Target, a CHRD domain-containing protein from Sphingomonadaceae: MRAMKLLAPIAASSALLAGCATIEETVTEQLAETYTAYLVGAEVPGGGDPDGYARAEVTISDNFDRICWEIDEVRGVVPTSAHIHMGVRGTNGPVVMALEGEDGSWSACRDGGEWRENRIEGNPSMFYVQIHTAEYPNGAIRGQLYDRD

Starting nanobody: QVQLQESGGGLVQAGGSLRLSCTVSGRSLDDYDMGWFRQAAGKGREFVAAMFASVDQTYHTDSVKGRFTISKDSAKNTMYLQMNSLKPEDTAVYYCAHLKPGGWVEDEDDYDNWGQGTQVTVSS

In silico complex, binder last:
Amino acid sequence: MRAMKLLAPIAASSALLAGCATIEETVTEQLAETYTAYLVGAEVPGGGDPDGYARAEVTISDNFDRICWEIDEVRGVVPTSAHIHMGVRGTNGPVVMALEGEDGSWSACRDGGEWRENRIEGNPSMFYVQIHTAEYPNGAIRGQLYDRD
Amino acid sequence: QVQLQESGGGLVQAGGSLRLSCTVSGRSLDDYDMGWFRQAAGKGREFVAAMFASVDQTYHTDSVKGRFTISKDSAKNTMYLQMNSLKPEDTAVYYCAHLKPGGWVEDEDDYDNWGQGTQVTVSS
Repeated sequence: MRAMKLLAPIAASSALLAGCATIEETVTEQLAETYTAYLVGAEVPGGGDPDGYARAEVTISDNFDRICWEIDEVRGVVPTSAHIHMGVRGTNGPVVMALEGEDGSWSACRDGGEWRENRIEGNPSMFYVQIHTAEYPNGAIRGQLYDRD
Repeated sequence: QVQLQESGGGLVQAGGSLRLSCTVSGRSLDDYDMGWFRQAAGKGREFVAAMFASVDQTYHTDSVKGRFTISKDSAKNTMYLQMNSLKPEDTAVYYCAHLKPGGWVEDEDDYDNWGQGTQVTVSS
């Protein structure tokens, strides 16, 4: 740990019990990796929804064993499900993670597990985010993950 | 709140077939992502197969591809593992479990509500 831990005393001093937590949260965010996918119909093998678009971000924090996802800028589709699949661009691969959605936001976090950081980190382009709809049950829009760190 | 019960294990000769059942109580099977794991004597639990509620897709570990098929019967609230061409290496206690939301399909730590298991023994 660098001496920079001393530079977050405001959270440690001001928050009483939360000062160390503030420093720890800051260090964890510095160790987190964010991956982005731009979902469009043209990326679906065999053709998706040409009117559809969305943006997905996947953030992985090794220190807290946490993964978060956010799917936003949803246009031209009404999602029924969303997933992370394993597969290179242009191929269809298996679902490896179902993304939980609430009230159309399709954003959440999950604690625990060290497996997905090791698989997505270093190999983000081996994975894609895909949205399914009633009209396109096998995939409406998709995009490969890439590191925007 | 969801409870799982495996059945259908037993002794079978190599090359034979067996179908395991995982009956879900408390909630509808159709609301859940589900998986099968197995544990051979003296070894850790290993992933076998999974199915997803939100998409008609299944995933099988390489060692069982082409031999095992995961499926479900929603009317009976039961998930199945059809095991064909059984080998002595398939001898294990087989467990079904619920994949937690946002969980990784192969990671046993992302599953909960484990059943008690059913023994499958494949004689050579």

The nanobody, numbered sequentially along its chain, met the target through CDR2 and CDR3. CDR2 lay against the target's H83, P94, V95 and H132. In CDR3, W104 sat among the target's strand residues V96, M97 and F127 and helix residues W115, R116, R119 and I120. Nearby, the binder's E106 formed a salt bridge with target R119, and its D110 paired with target R110 and R116. All structures here are computer models, and all binding outcomes are predictions drawn from them, not measurements.

## Design 1: Q57N, Y59D, G103N

These substitutions made the modelled interaction much weaker than in the starting nanobody. In CDR2, Q57 had hydrogen-bonded to the backbone of target V95, and Y59 had rested on target P94. In CDR3, G103 had grazed target V96, M97 and R110. The variant had no reliable pose, so shorter reach, a lost ring and added bulk were all possible causes.

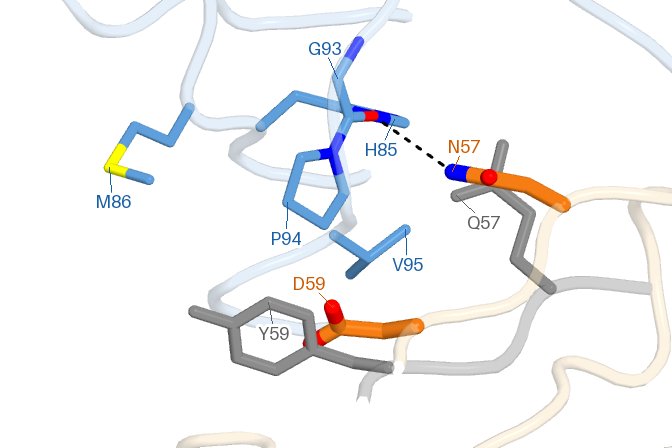
Q57N and Y59D near target P94 and V95, with old side chains gray, new ones orange and target residues blue. Here and below, any dashes link polar atoms that lie close in one sampled model; the text follows the consensus of the predictions, so the two can differ.

## Design 2: G103L

G103L alone sharply weakened the modelled interaction. No dependable complex emerged once leucine replaced the glycine beside target V96, M97 and R110. Glycine has no side chain and allows unusual backbone angles, so leucine probably crowded the target or distorted the loop next to W104.

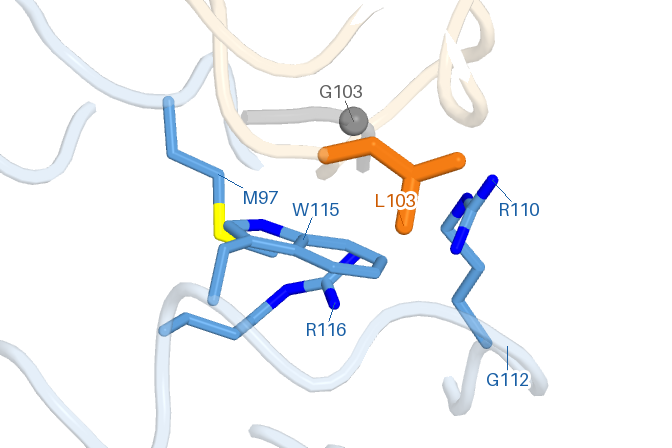
G103L laid onto the earlier pose, near target M97, R110 and R116.

## Design 3: S54G, G103N, D107E

With this trio, the modelled interaction was far weaker, and the binder's placement was uncertain. S54G removed the hydroxyl that had bonded to target H83, and D107E lengthened an acid lying against target W115. Design 2 made G103N a suspect, though its share could not be separated.

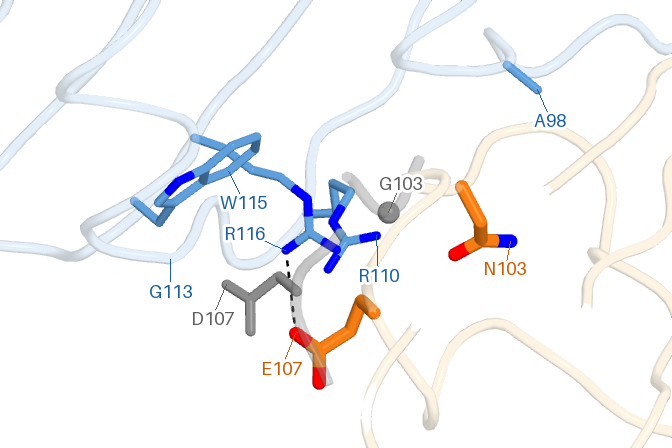
G103N and D107E near target R110, W115 and R116.

## Design 4: K100T

K100T strengthened the modelled interaction. The CDR3 lysine had held a positive charge close to target R110, whereas threonine formed a hydrogen bond with that arginine. Trading likely repulsion for a neutral polar partner plausibly explained the gain, which came despite Q57 losing its bond to the target's V95 backbone. This design became the current lead.

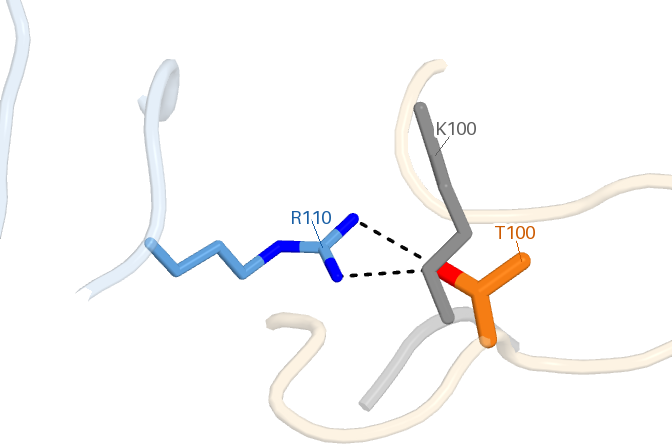
K100T beside target R110.

## Design 5: Y59R, G102R, D107E

Against the current lead, these substitutions left the modelled interaction much weaker. Y59 had lain on target M86 and P94, D107 on W115, and G102 had brushed a patch including R110 and R116. No credible pose showed the new contacts, but an arginine at 102 may have brought both crowding and charge repulsion.

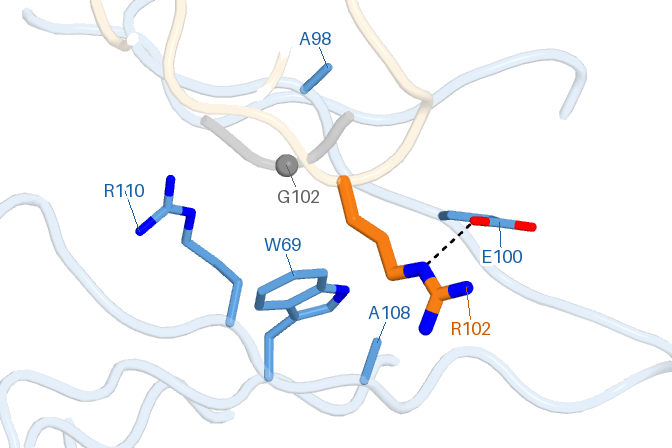
G102R near target W69, A98 and R110.

## Design 6: F52M, G103N, D107T

The modelled interaction fell steeply with this combination. F52M replaced a CDR2 ring on target V95 with a flexible chain, D107T altered the contact with target W115, and G103N again added a side chain close to the target. The complex could not be modelled reliably, and no substitution could be singled out.

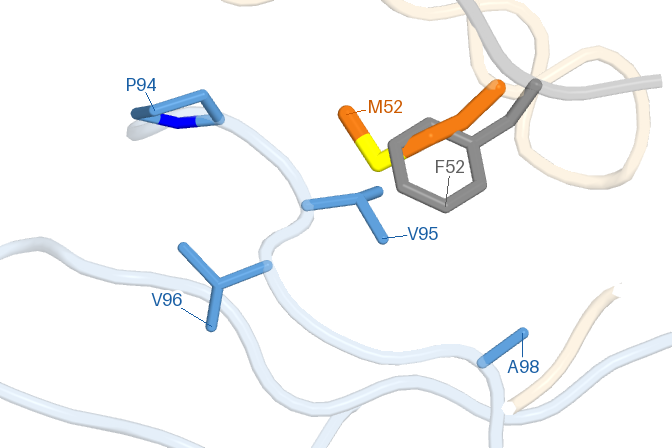
F52M laid onto the earlier pose, near target P94, V95 and V96.

## Design 7: F52L, G102P, E106R

Together these made the modelled interaction far weaker, leaving no settled pose. E106R reversed the charge that had paired with target R119, and F52L removed the ring on target V95. Proline at 102 also restricted a previously flexible backbone. Any of these could have disrupted the fit.

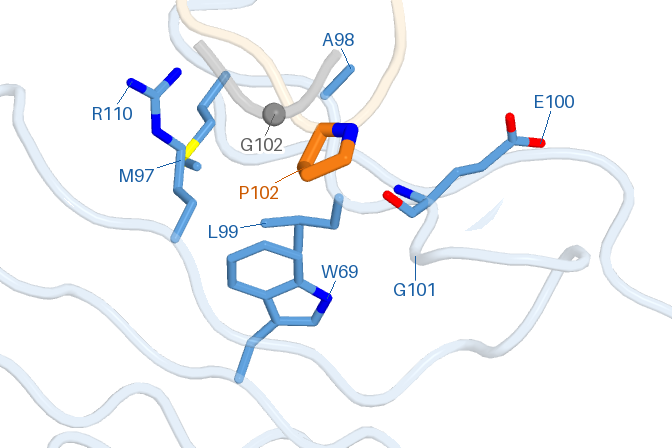
G102P near target M97, A98 and R110.

## Design 8: A53S, Q57S, P101S

The three serines gave a stronger modelled interaction. Q57 in the current lead had only leaned on target V95, while S57 kept that contact and restored the backbone hydrogen bond. S101 retained proline's backbone bond to target R110, and neighbouring G102 gained one to target R116. Position 53 had no lasting target contact before or after.

A short hydroxyl may have suited the V95 backbone, and removing proline may have let CDR3 settle, but neither effect was isolated. All three substitutions passed into the current lead.

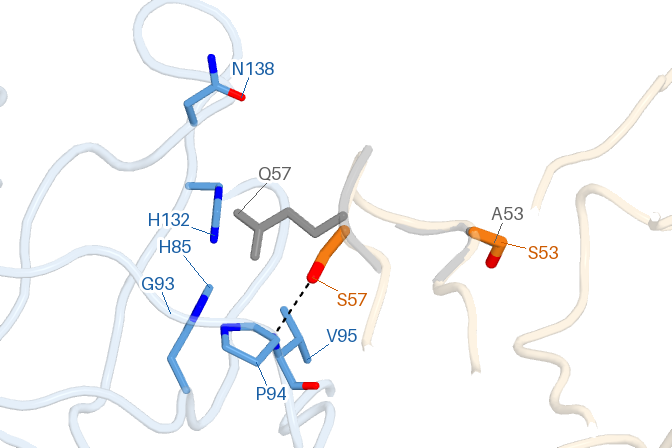
Q57S and A53S, with target P94, V95 and H132.

## Design 9: L29I, Y32L, E108P

This set made the modelled interaction stronger. CDR1 positions 29 and 32 had no consistent target contact in either form. In CDR3, E108 had also lacked one, and P108 only skimmed target W115. The contacts did not explain the gain, although proline might have steadied the loop. The current lead took on all three.

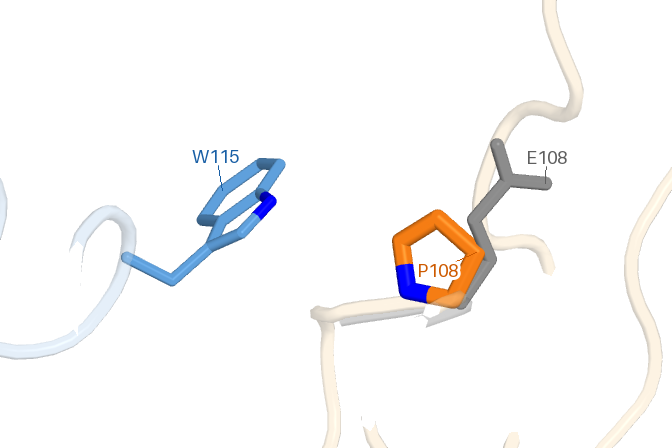
E108P beside target W115.

## Design 10: G102A, W104F, E106D

Though chemically modest, these substitutions greatly weakened the modelled interaction. G102 had bonded through its backbone to target R116, W104 had filled the largely hydrophobic pocket between strands and helix, and E106 had reached target R119. With no trustworthy pose, a smaller ring, a shorter acid and an added methyl group all remained candidate explanations.

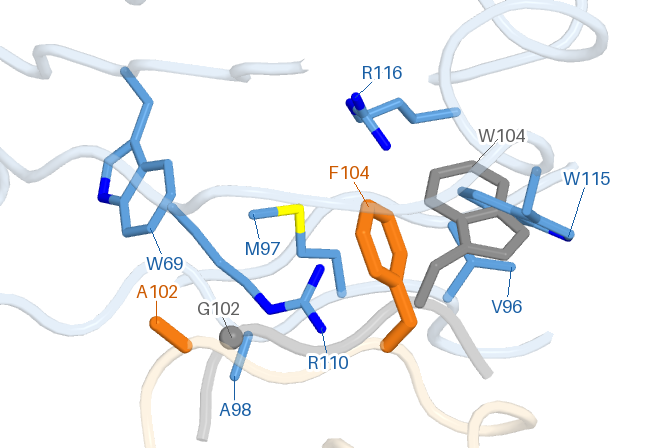
W104F and G102A near target V96, M97, W115 and R116.

## Design 11: S54D, D107L, D110S

The modelled interaction became weaker with these substitutions. D54 hydrogen-bonded to target H83, which serine had only grazed in the current lead, and L107 extended that position's packing from target W115 to R116. However, S110 merely brushed target R110, giving up aspartate's salt bridges to R110 and R116, and W104 lost contact with target R119. The losses apparently outweighed the new contacts.

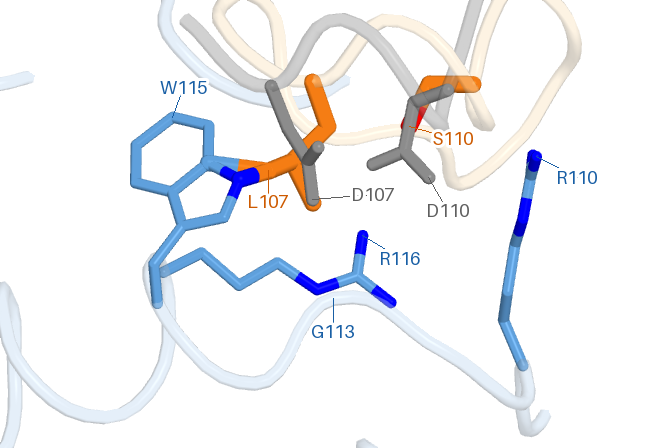
D107L and D110S near target R110, W115 and R116.

## Design 12: D110M

On its own, D110M weakened the modelled interaction. Methionine lay against target G112 but could not replace the salt bridges to target R110 and R116. Together with design 11, this suggested that the arginines favored a negative charge here over either a small polar or a hydrophobic side chain.

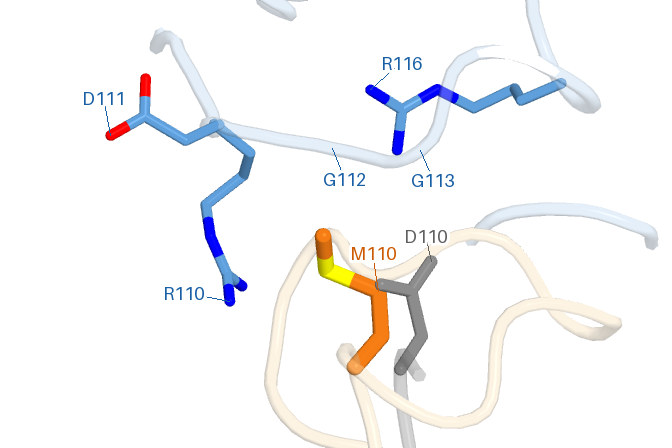
D110M near target R110, G112 and R116.

## Design 13: T58H, G102D, E106F

A much weaker modelled interaction followed these substitutions, with no convincing pose. T58 had sat at the edge of target P94, and E106F removed the charge paired with target R119. Aspartate at 102 might seem suited to nearby arginines, but may not have fitted where glycine's backbone bonded to target R116.

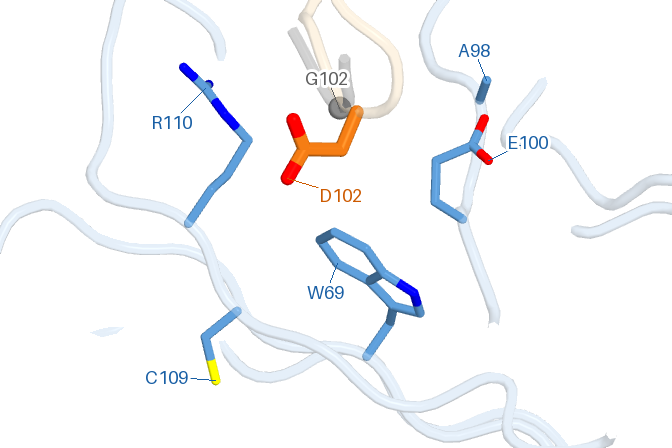
G102D near target A98, E100 and R110.

## Design 14: V55I, G102L, G103A

These additions of bulk weakened the modelled interaction severely. V55 had nestled against target H83 and H132, while both glycines had run close along the target surface. The variant could not be placed reliably. Losing the glycines fitted the earlier pattern, leaving isoleucine's own effect unknown.

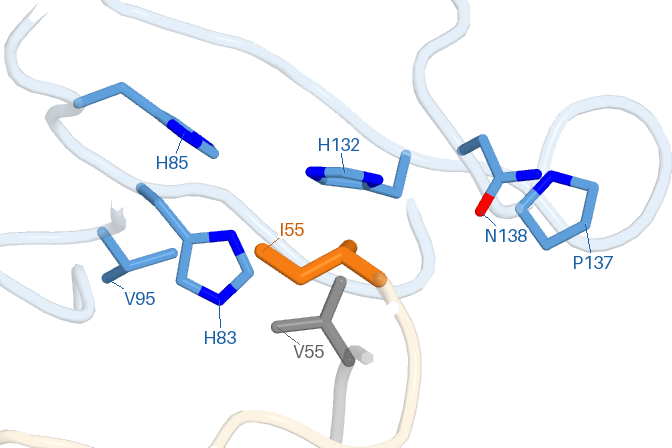
V55I near target H83, H132 and P137.

## Design 15: G103N

Tested alone, G103N made the modelled interaction much weaker and the pose unreliable. Glycine had lightly touched target V96, M97, A98, R110 and R116. Since polar asparagine fared like hydrophobic leucine, space or backbone shape probably mattered more than polarity. G103N might therefore have sufficed to undermine designs 1, 3 and 6, so those said little about their other substitutions.

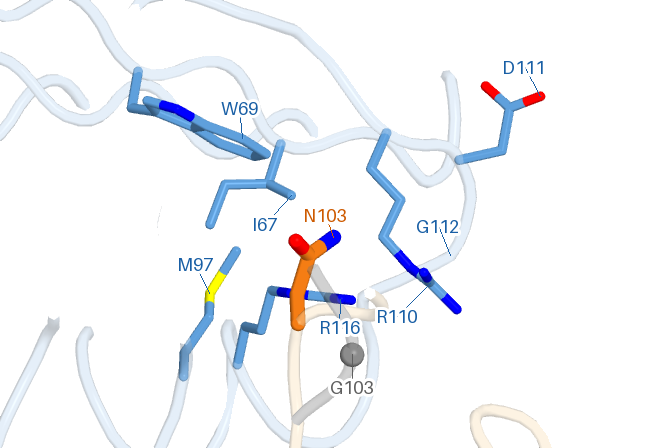
G103N laid onto the earlier pose, near target M97, R110 and R116.

## Design 16: S101Y, W104L, E106D

This combination left the modelled interaction far weaker, without a dependable pose. S101 had hydrogen-bonded to target E100 and, through its backbone, to R110, and tyrosine was much bulkier. Leucine probably underfilled W104's pocket, and aspartate may have fallen short of target R119. As in design 10, the changes at 104 and 106 could not be disentangled.

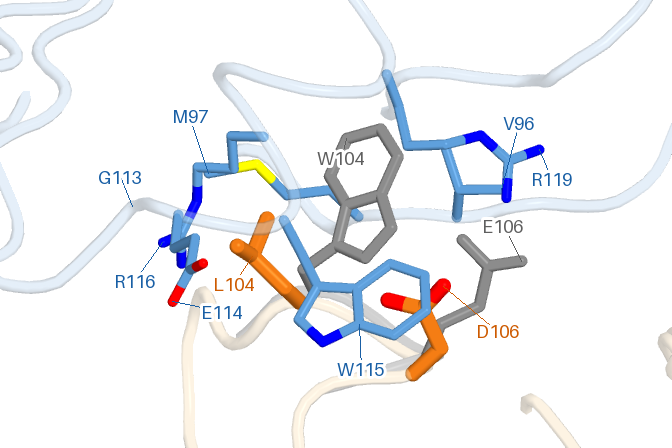
W104L and E106D laid onto the earlier pose, near target W115, R116 and R119.

## What the target favored

Design 9 was the best overall, carrying L29I, Y32L, A53S, Q57S, K100T, P101S and E108P. Its modelled interaction was much stronger than the starting nanobody's, and its interface was predicted with confidence.

Final sequence: QVQLQESGGGLVQAGGSLRLSCTVSGRSIDDLDMGWFRQAAGKGREFVAAMFSSVDSTYHTDSVKGRFTISKDSAKNTMYLQMNSLKPEDTAVYYCAHLTSGGWVEDPDDYDNWGQGTQVTVSS

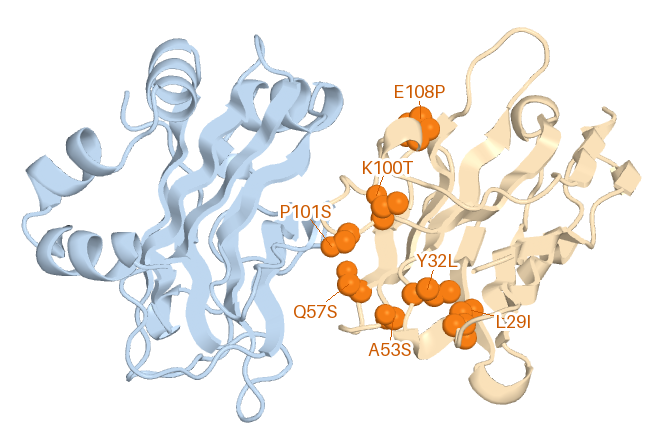
The final complex, with the target pale blue, the binder pale orange and side chains that differ from the start as orange spheres.

Single substitutions gave the clearest guidance. The predictions favored glycine at binder position 103, neutral threonine over lysine at 100 beside target R110, and an acid at 110 facing target R110 and R116.

The remaining preferences rested on modelled contacts and combined substitutions. In CDR3, they favored a large aromatic W104 in the pocket, E106 reaching target R119, a small polar S101 and glycine at 102. V105 paired backbones with target V96, and D107 lay on target W115. In CDR2, they favored hydrophobic packing from F52, V55 and Y59, with S57 bonding to the target's V95 backbone.

The predictions argued against adding side chains at the two glycines, placing positive charge near the target's arginines, or giving up salt bridges for a little extra packing.